Mutating an antibody Fv against a MaoC-like domain protein

Our target is a MaoC-like domain-containing protein from Candidatus Lokiarchaeota archaeon.

Here is the target sequence, which may be one domain of the protein: MNETSFKVENLTVGQELPSYSVKVESKIYRRYNRLIREINPIHLNKSYAQKLGFENIVVAGNFLFTFIPKWILDWIPIPSALKKATVYFENPVYPDEEIIHKGTIQEIEELSGQIKVICEYHVEKGDGTPTSKGKIILNFKK

And here is the starting Fv, with heavy and light chains each numbered sequentially: VH: EVQLVESGGGLVQPGGSLRLSCAASGFTFSRYPMHWVRQAPGKGLEWVAAINSNTGSTYYADSVKGRFTISADTSKNTAYLQMNSLRAEDTAVYYCSRPKYRFELGVWGQGTLVTVSS VL: DIQMTQSPSSLSASVGDRVTITCRASQDISDYLAWYQQKPGKAPKLLIYSADNLQSGVPSRFSGSRSGTDFTLTISSLQPEDFATYYCQQSYEVRVTFGQGTKVEIK

Co-folded model of the target and the binder:
Amino acid sequence: MNETSFKVENLTVGQELPSYSVKVESKIYRRYNRLIREINPIHLNKSYAQKLGFENIVVAGNFLFTFIPKWILDWIPIPSALKKATVYFENPVYPDEEIIHKGTIQEIEELSGQIKVICEYHVEKGDGTPTSKGKIILNFKK
Amino acid sequence: EVQLVESGGGLVQPGGSLRLSCAASGFTFSRYPMHWVRQAPGKGLEWVAAINSNTGSTYYADSVKGRFTISADTSKNTAYLQMNSLRAEDTAVYYCSRPKYRFELGVWGQGTLVTVSS
Amino acid sequence: DIQMTQSPSSLSASVGDRVTITCRASQDISDYLAWYQQKPGKAPKLLIYSADNLQSGVPSRFSGSRSGTDFTLTISSLQPEDFATYYCQQSYEVRVTFGQGTKVEIK
């Protein structure tokens, strides 16, 4: 095992985040819907979603957004560092599609006793279709 | 007071060599990639090279690749541009710069003139 | 490399005029475009980052916009201190590239 300790001093403006690919598995998404007691038929009923012009049920934005903390913690195993994330959804994601998270450090602010890191990110399908974008704000002590 | 100061410019014959320095102050040097951008007299801006001092990654414009070497000494907060096999078309003011946001170059030095002439 | 085609190469305008400078990228660069002002004998100064964000301390008469791969810098009411050369620059990748510049002359 080659374990490299995360060091905030090694972060650089313009640095790319490690990419994060995930398949939005239908089985896991259905379990999520049961857990939160989803009632919106656009997320549950294929025929209903198709009447609205979608190819299939549409994966809920809240479910997709849960991948952001997973992505960041895989990169930086300091949960308290993740302070904020925003999202703007561009195109629907359907069950069993693969999505790819990509990001870049936009700005690093050295503040009294803390370091604020602002990242911009986007998410796309395997064919390059954009699905969402947003910002991630990290704070580190010292 | 974020500051970049270039030095090492001068007159050199074609085929010669010259080393430029960019001394940085007022910010954490390793936080930013360092860039060199040049401007021939009366001409536009041309990007030359960049270095990420943390990873050691270097990037060069095709016009200088194989002739120029960018490097950095983090302990001295200084970036360098080693220019070999100089040509007349390398005559320019050379700026060092660092980004403020992503790769948008928000901080610039005053520039140092390199003249390549017989 | 990503080519940045800037137009016009020069223009003359009077104080108070609206000035528009355009820049086209050879591929999609998202919003990653910067505008710079350069006065004779000086280093470039960042005006606009991320296509339409005004850098701190830059007058509000400057603005940026994007339509696809076409980008525009607008000076809503030209002032005497705006005599300069303006450059666009893609900031999409570390290998940045500049437009050829637009010289703005005040009549």

Every structure and binding effect here is computed, and would need experiments to confirm it.

We begin in CDR-H3. With heavy Y101K, the binder is predicted to bind the target more avidly. The tyrosine simply rests against target E107, on a strand. Lysine keeps that contact, reaches target Q106 and forms a salt bridge with E107, so charge pairing plausibly explains the gain. This variant becomes the parent, the design we build on and compare against.

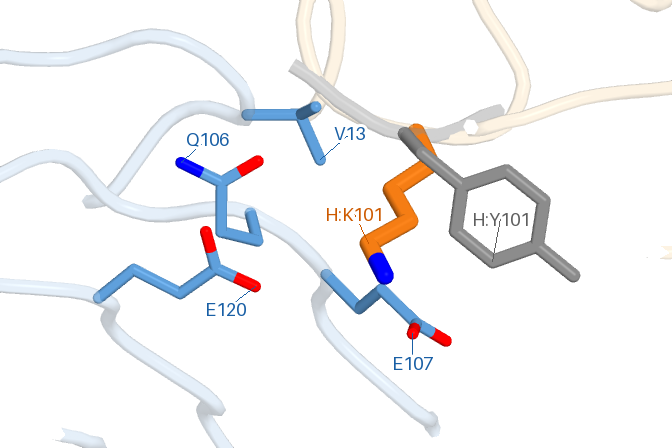
Heavy Y101K beside target Q106, E107 and E120, with the old side chain gray, the new one orange and target residues blue. Throughout, dashed lines are the polar contacts of just the one model drawn; the description keeps to bonds found in a majority of the models.

With heavy R31P in CDR-H1 and heavy R102M in CDR-H3, the modelled association deteriorates sharply. In the parent, heavy R31 hydrogen-bonds to the backbone of target V8, E9 and L11, forms a salt bridge with E110 and pairs backbones with V13. Heavy R102 pairs backbones with target Q106. The variant has no reliable pose, so we cannot read its contacts. Proline may distort the loop, but we cannot separate the two mutations. The parent stays.

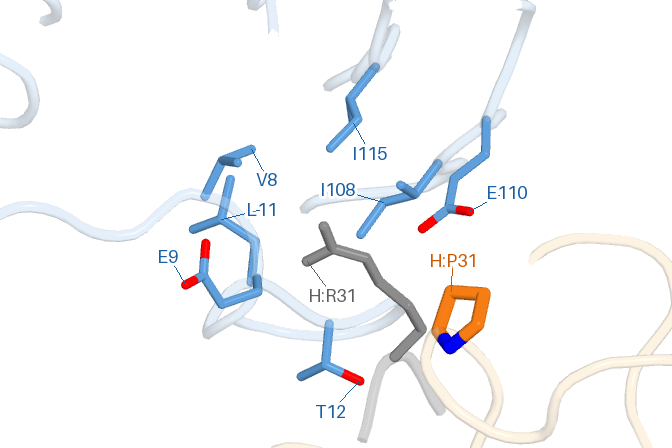
Heavy R31P with target V8, E9, L11, I108 and E110.

For heavy R31L, the prediction is a large improvement over the parent. Leucine gives up arginine's side-chain hydrogen bonds and salt bridge, keeps the backbone bond to target V13, and nestles against E9, I108 and E110. Nearby, heavy T28 gains hydrogen bonds to target E110, and heavy S30 to the backbone of E9, although heavy K101 loses its salt bridge. My reading is that this site, despite its glutamates, prefers a nonpolar group to a charge that must shed water. We carry heavy L31 forward.

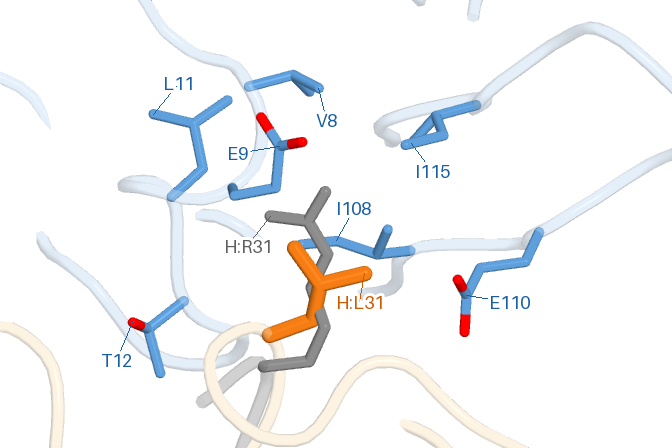
Heavy R31L with target E9, L11, I108 and E110.

Predicted binding strength for the variant with heavy F103Y and light N53T seems level with the parent. Either ring at heavy 103, in CDR-H3, lies against target G14, and neither residue at light 53, in CDR-L2, makes lasting contact. Heavy R102 loses a hydrogen bond to target T104, with little apparent cost. We keep neither mutation.

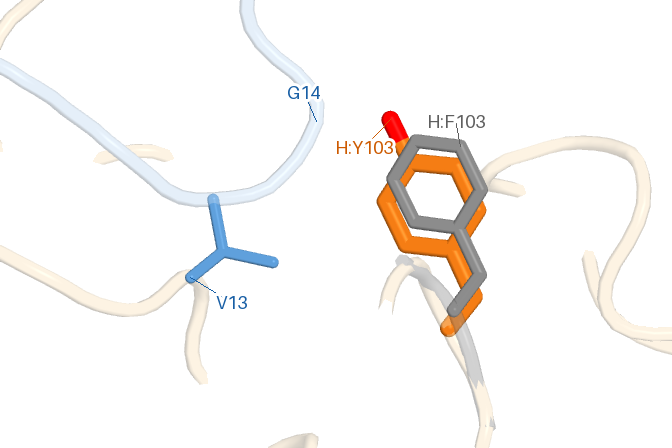
Heavy F103Y with target V13 and G14.

With heavy K101Y, the binder is expected to bind much as before. In this parent, the lysine touches target Q106 and sits near the like charge of K135. The restored tyrosine contacts target Q106 and E107 and hydrogen-bonds to E120. Lysine's earlier advantage may have faded with its salt bridge, a reminder that a mutation's value depends on its surroundings. Heavy K101 stays.

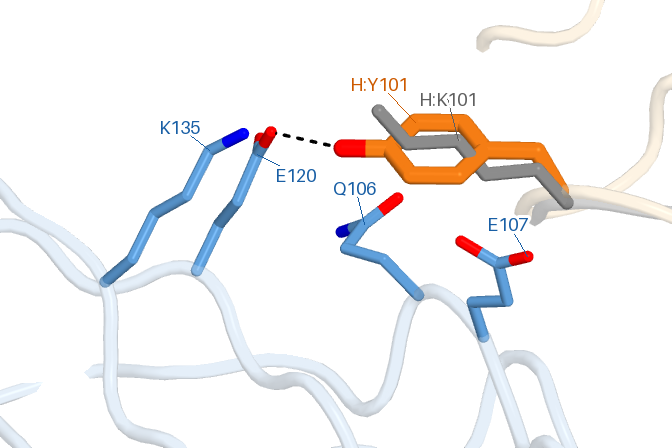
Heavy K101Y with target Q106, E107, E120 and K135.

Now to CDR-H2. With heavy N54Q, the computed association plainly deteriorates. Asparagine hydrogen-bonds to the backbone of target E9 and N10, and to T12 in the loop that follows. Glutamine keeps the backbone bonds and adds L11, but loses T12, and neighbouring heavy N52 loses its hold on T12 too. The extra methylene seems to spoil a close fit, so the parent stands.

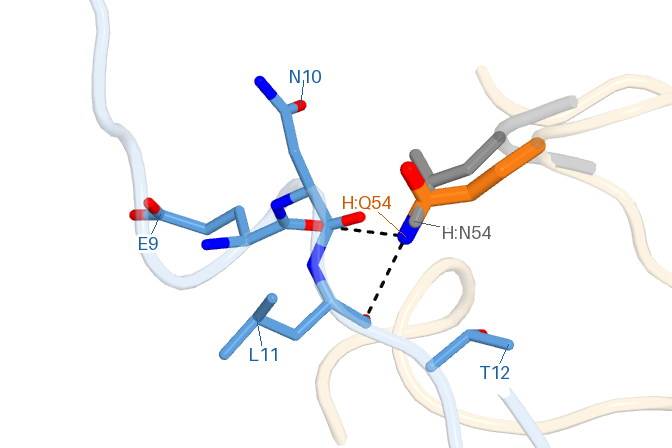
Heavy N54Q with target E9, N10, L11 and T12.

For heavy N54R, the predicted call is much weaker binding than the parent. Arginine lies along target N10 and L11 and still bonds to the backbone of N10, but the bond to E9 goes. Again, both heavy 52 and heavy 54 let go of target T12. Two longer side chains now show the same loss, which suggests this spot suits a short polar one. We keep the asparagine.

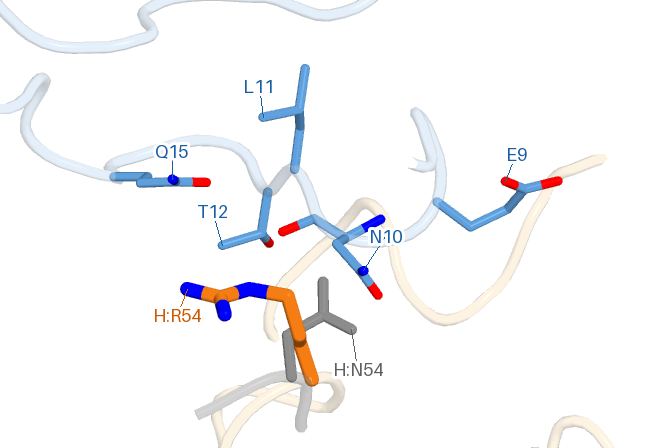
Heavy N54R with target E9, N10, L11 and T12.

Computed binding strength with heavy L31R and heavy F103Y is far lower than for the parent. Arginine recovers its old hydrogen bonds and its salt bridge to target E110, while heavy T28, S30 and Y32 lose hydrogen bonds to target E110, E9 and I108, respectively. The new tyrosine adds a bond to the backbone of target G14. Since we have seen arginine trail leucine in a single swap, it is the likelier cause. Both mutations are dropped.

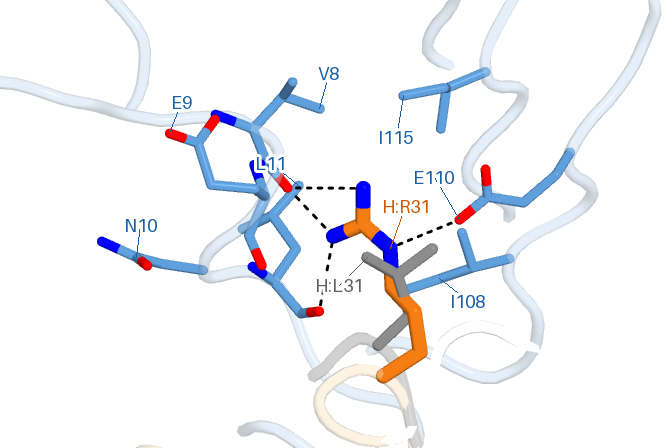
Heavy L31R with target V8, E9, L11, I108 and E110.

With heavy L31G, the binder is predicted to bind far less avidly. Glycine has no side chain to replace leucine against target E9, I108 and E110, and it may also loosen the loop. That remains inference, because the variant's placement on the target is too uncertain to interpret. Leucine stays.

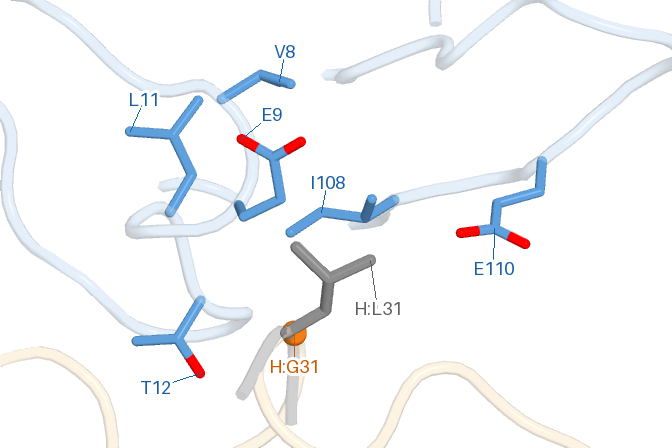
Heavy L31G with target E9, I108 and E110.

With heavy T28I, in CDR-H1, the modelled association seems to hold. Threonine hydrogen-bonds to target E110 through both its backbone and its hydroxyl. Isoleucine keeps the backbone bond and leans on E110 instead. The hydroxyl therefore looks replaceable, but with nothing gained we keep the parent.

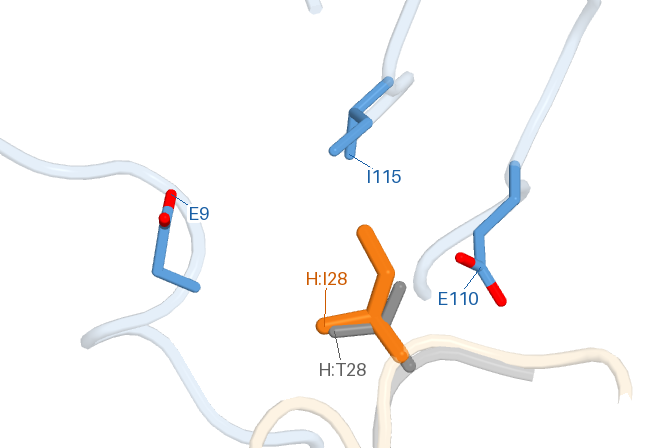
Heavy T28I with target E9, E110 and I115.

For heavy T28N together with heavy R102G, the computed verdict is a severe weakening. Asparagine loses threonine's bonds to target E110 and only grazes it. Glycine loses arginine's bonds to target T104 and Q106 and merely brushes that strand. Heavy N52 and N54 also release target T12. Both CDR-H1 and CDR-H3 lose footholds, and we cannot say which mutation matters more. Neither is kept.

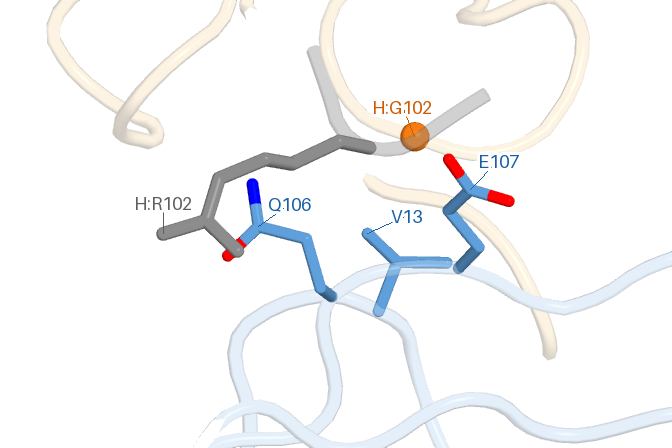
Heavy R102G with target V13, Q106 and E107, the old binder laid onto the new pose.

Predicted binding strength for the heavy L31A variant is far below the parent's. Alanine preserves the backbone bond to target V13 but no longer reaches E9, I108 or E110. Heavy T28 also loses its backbone bond to target E110, and heavy Y32 its bond to I108. So removing arginine's charge is apparently not enough, and the site needs bulk as well. The parent is unchanged.

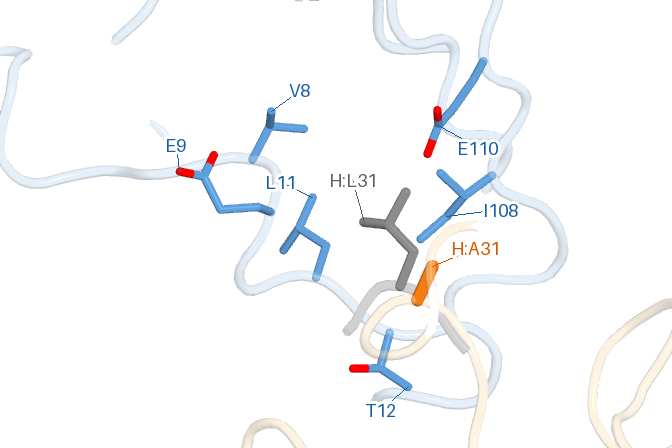
Heavy L31A with target E9, I108 and E110.

With heavy Y32F in CDR-H1 and heavy R102F, the binder is expected to bind more avidly. Heavy F32 stays against target V13, though without a hydroxyl it cannot bond to the backbone of I108. Heavy F102 gives up the hydrogen bond to target T104, keeps its hold on Q106 and now also covers G14. A flat ring may suit the surface that glycine leaves open, but the gain belongs to the pair. This is our new parent.

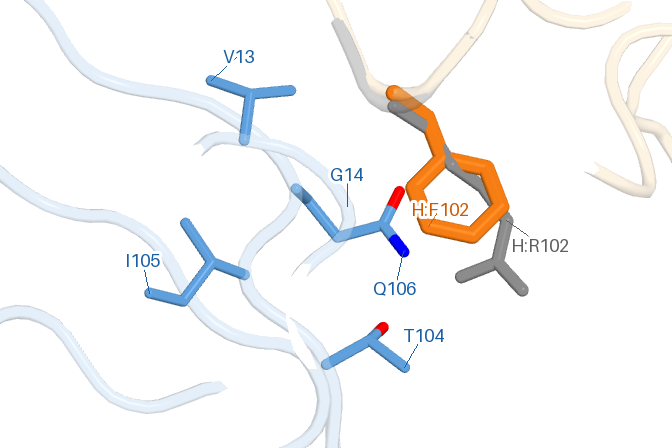
Heavy R102F with target G14, T104 and Q106.

With heavy L31F, the predicted association improves. Phenylalanine retains leucine's contacts with target E9, I108 and E110 and the backbone bond to V13, and extends to I115. The larger ring probably fills this site more completely, so we keep it.

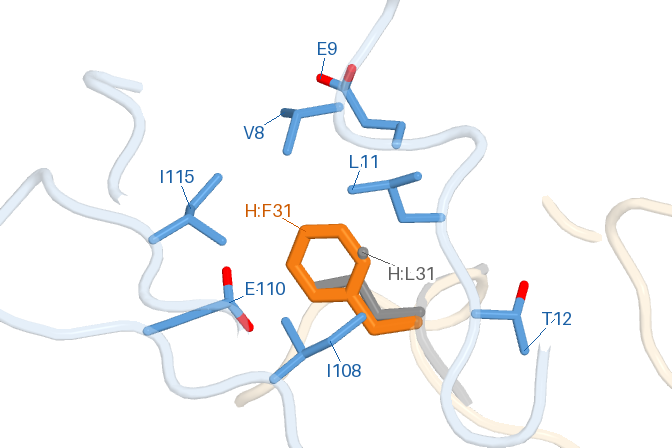
Heavy L31F with target E9, I108, E110 and I115.

That makes this variant the best overall. It carries heavy R31F, Y32F, Y101K and R102F, has a confidently modelled interface, and is predicted to bind far better than the starting design.

Here is its sequence: VH: EVQLVESGGGLVQPGGSLRLSCAASGFTFSFFPMHWVRQAPGKGLEWVAAINSNTGSTYYADSVKGRFTISADTSKNTAYLQMNSLRAEDTAVYYCSRPKKFFELGVWGQGTLVTVSS VL: DIQMTQSPSSLSASVGDRVTITCRASQDISDYLAWYQQKPGKAPKLLIYSADNLQSGVPSRFSGSRSGTDFTLTISSLQPEDFATYYCQQSYEVRVTFGQGTKVEIK

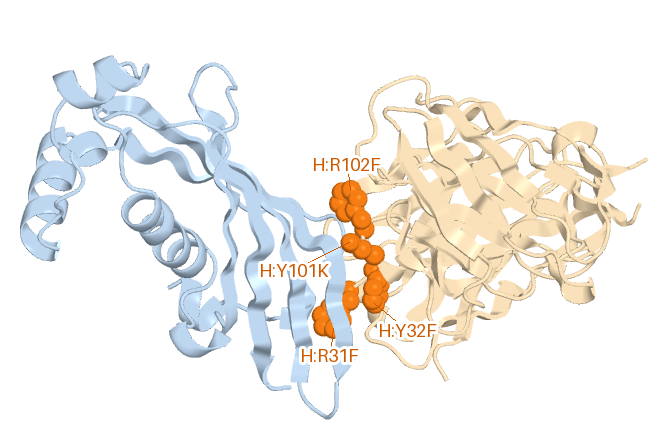
The final complex, with the target pale blue, the binder pale orange and side chains that differ from the start as orange spheres.

So what does this target want? Above all, the predictions favor a large hydrophobic side chain at heavy 31, set against target E9, I108, E110 and I115, with its backbone bonded to V13. Phenylalanine leads, then leucine. They also favor a short amide at heavy 54, holding target T12 alongside heavy N52, and phenylalanines at heavy 32 and 102, tested only together, against target V13, G14 and Q106.

There is more freedom elsewhere. Heavy 28 takes threonine or isoleucine, both bonding to target E110 through the backbone. Heavy 101 takes lysine or tyrosine once leucine is at heavy 31, and heavy 103 appears to accept phenylalanine or tyrosine over target G14.

The predictions argue against glycine, alanine or arginine at heavy 31, against lengthening heavy 54, and against the pairs heavy R31P with R102M and heavy T28N with R102G. Even beside this target's glutamates, they favor filling the site snugly over securing a salt bridge.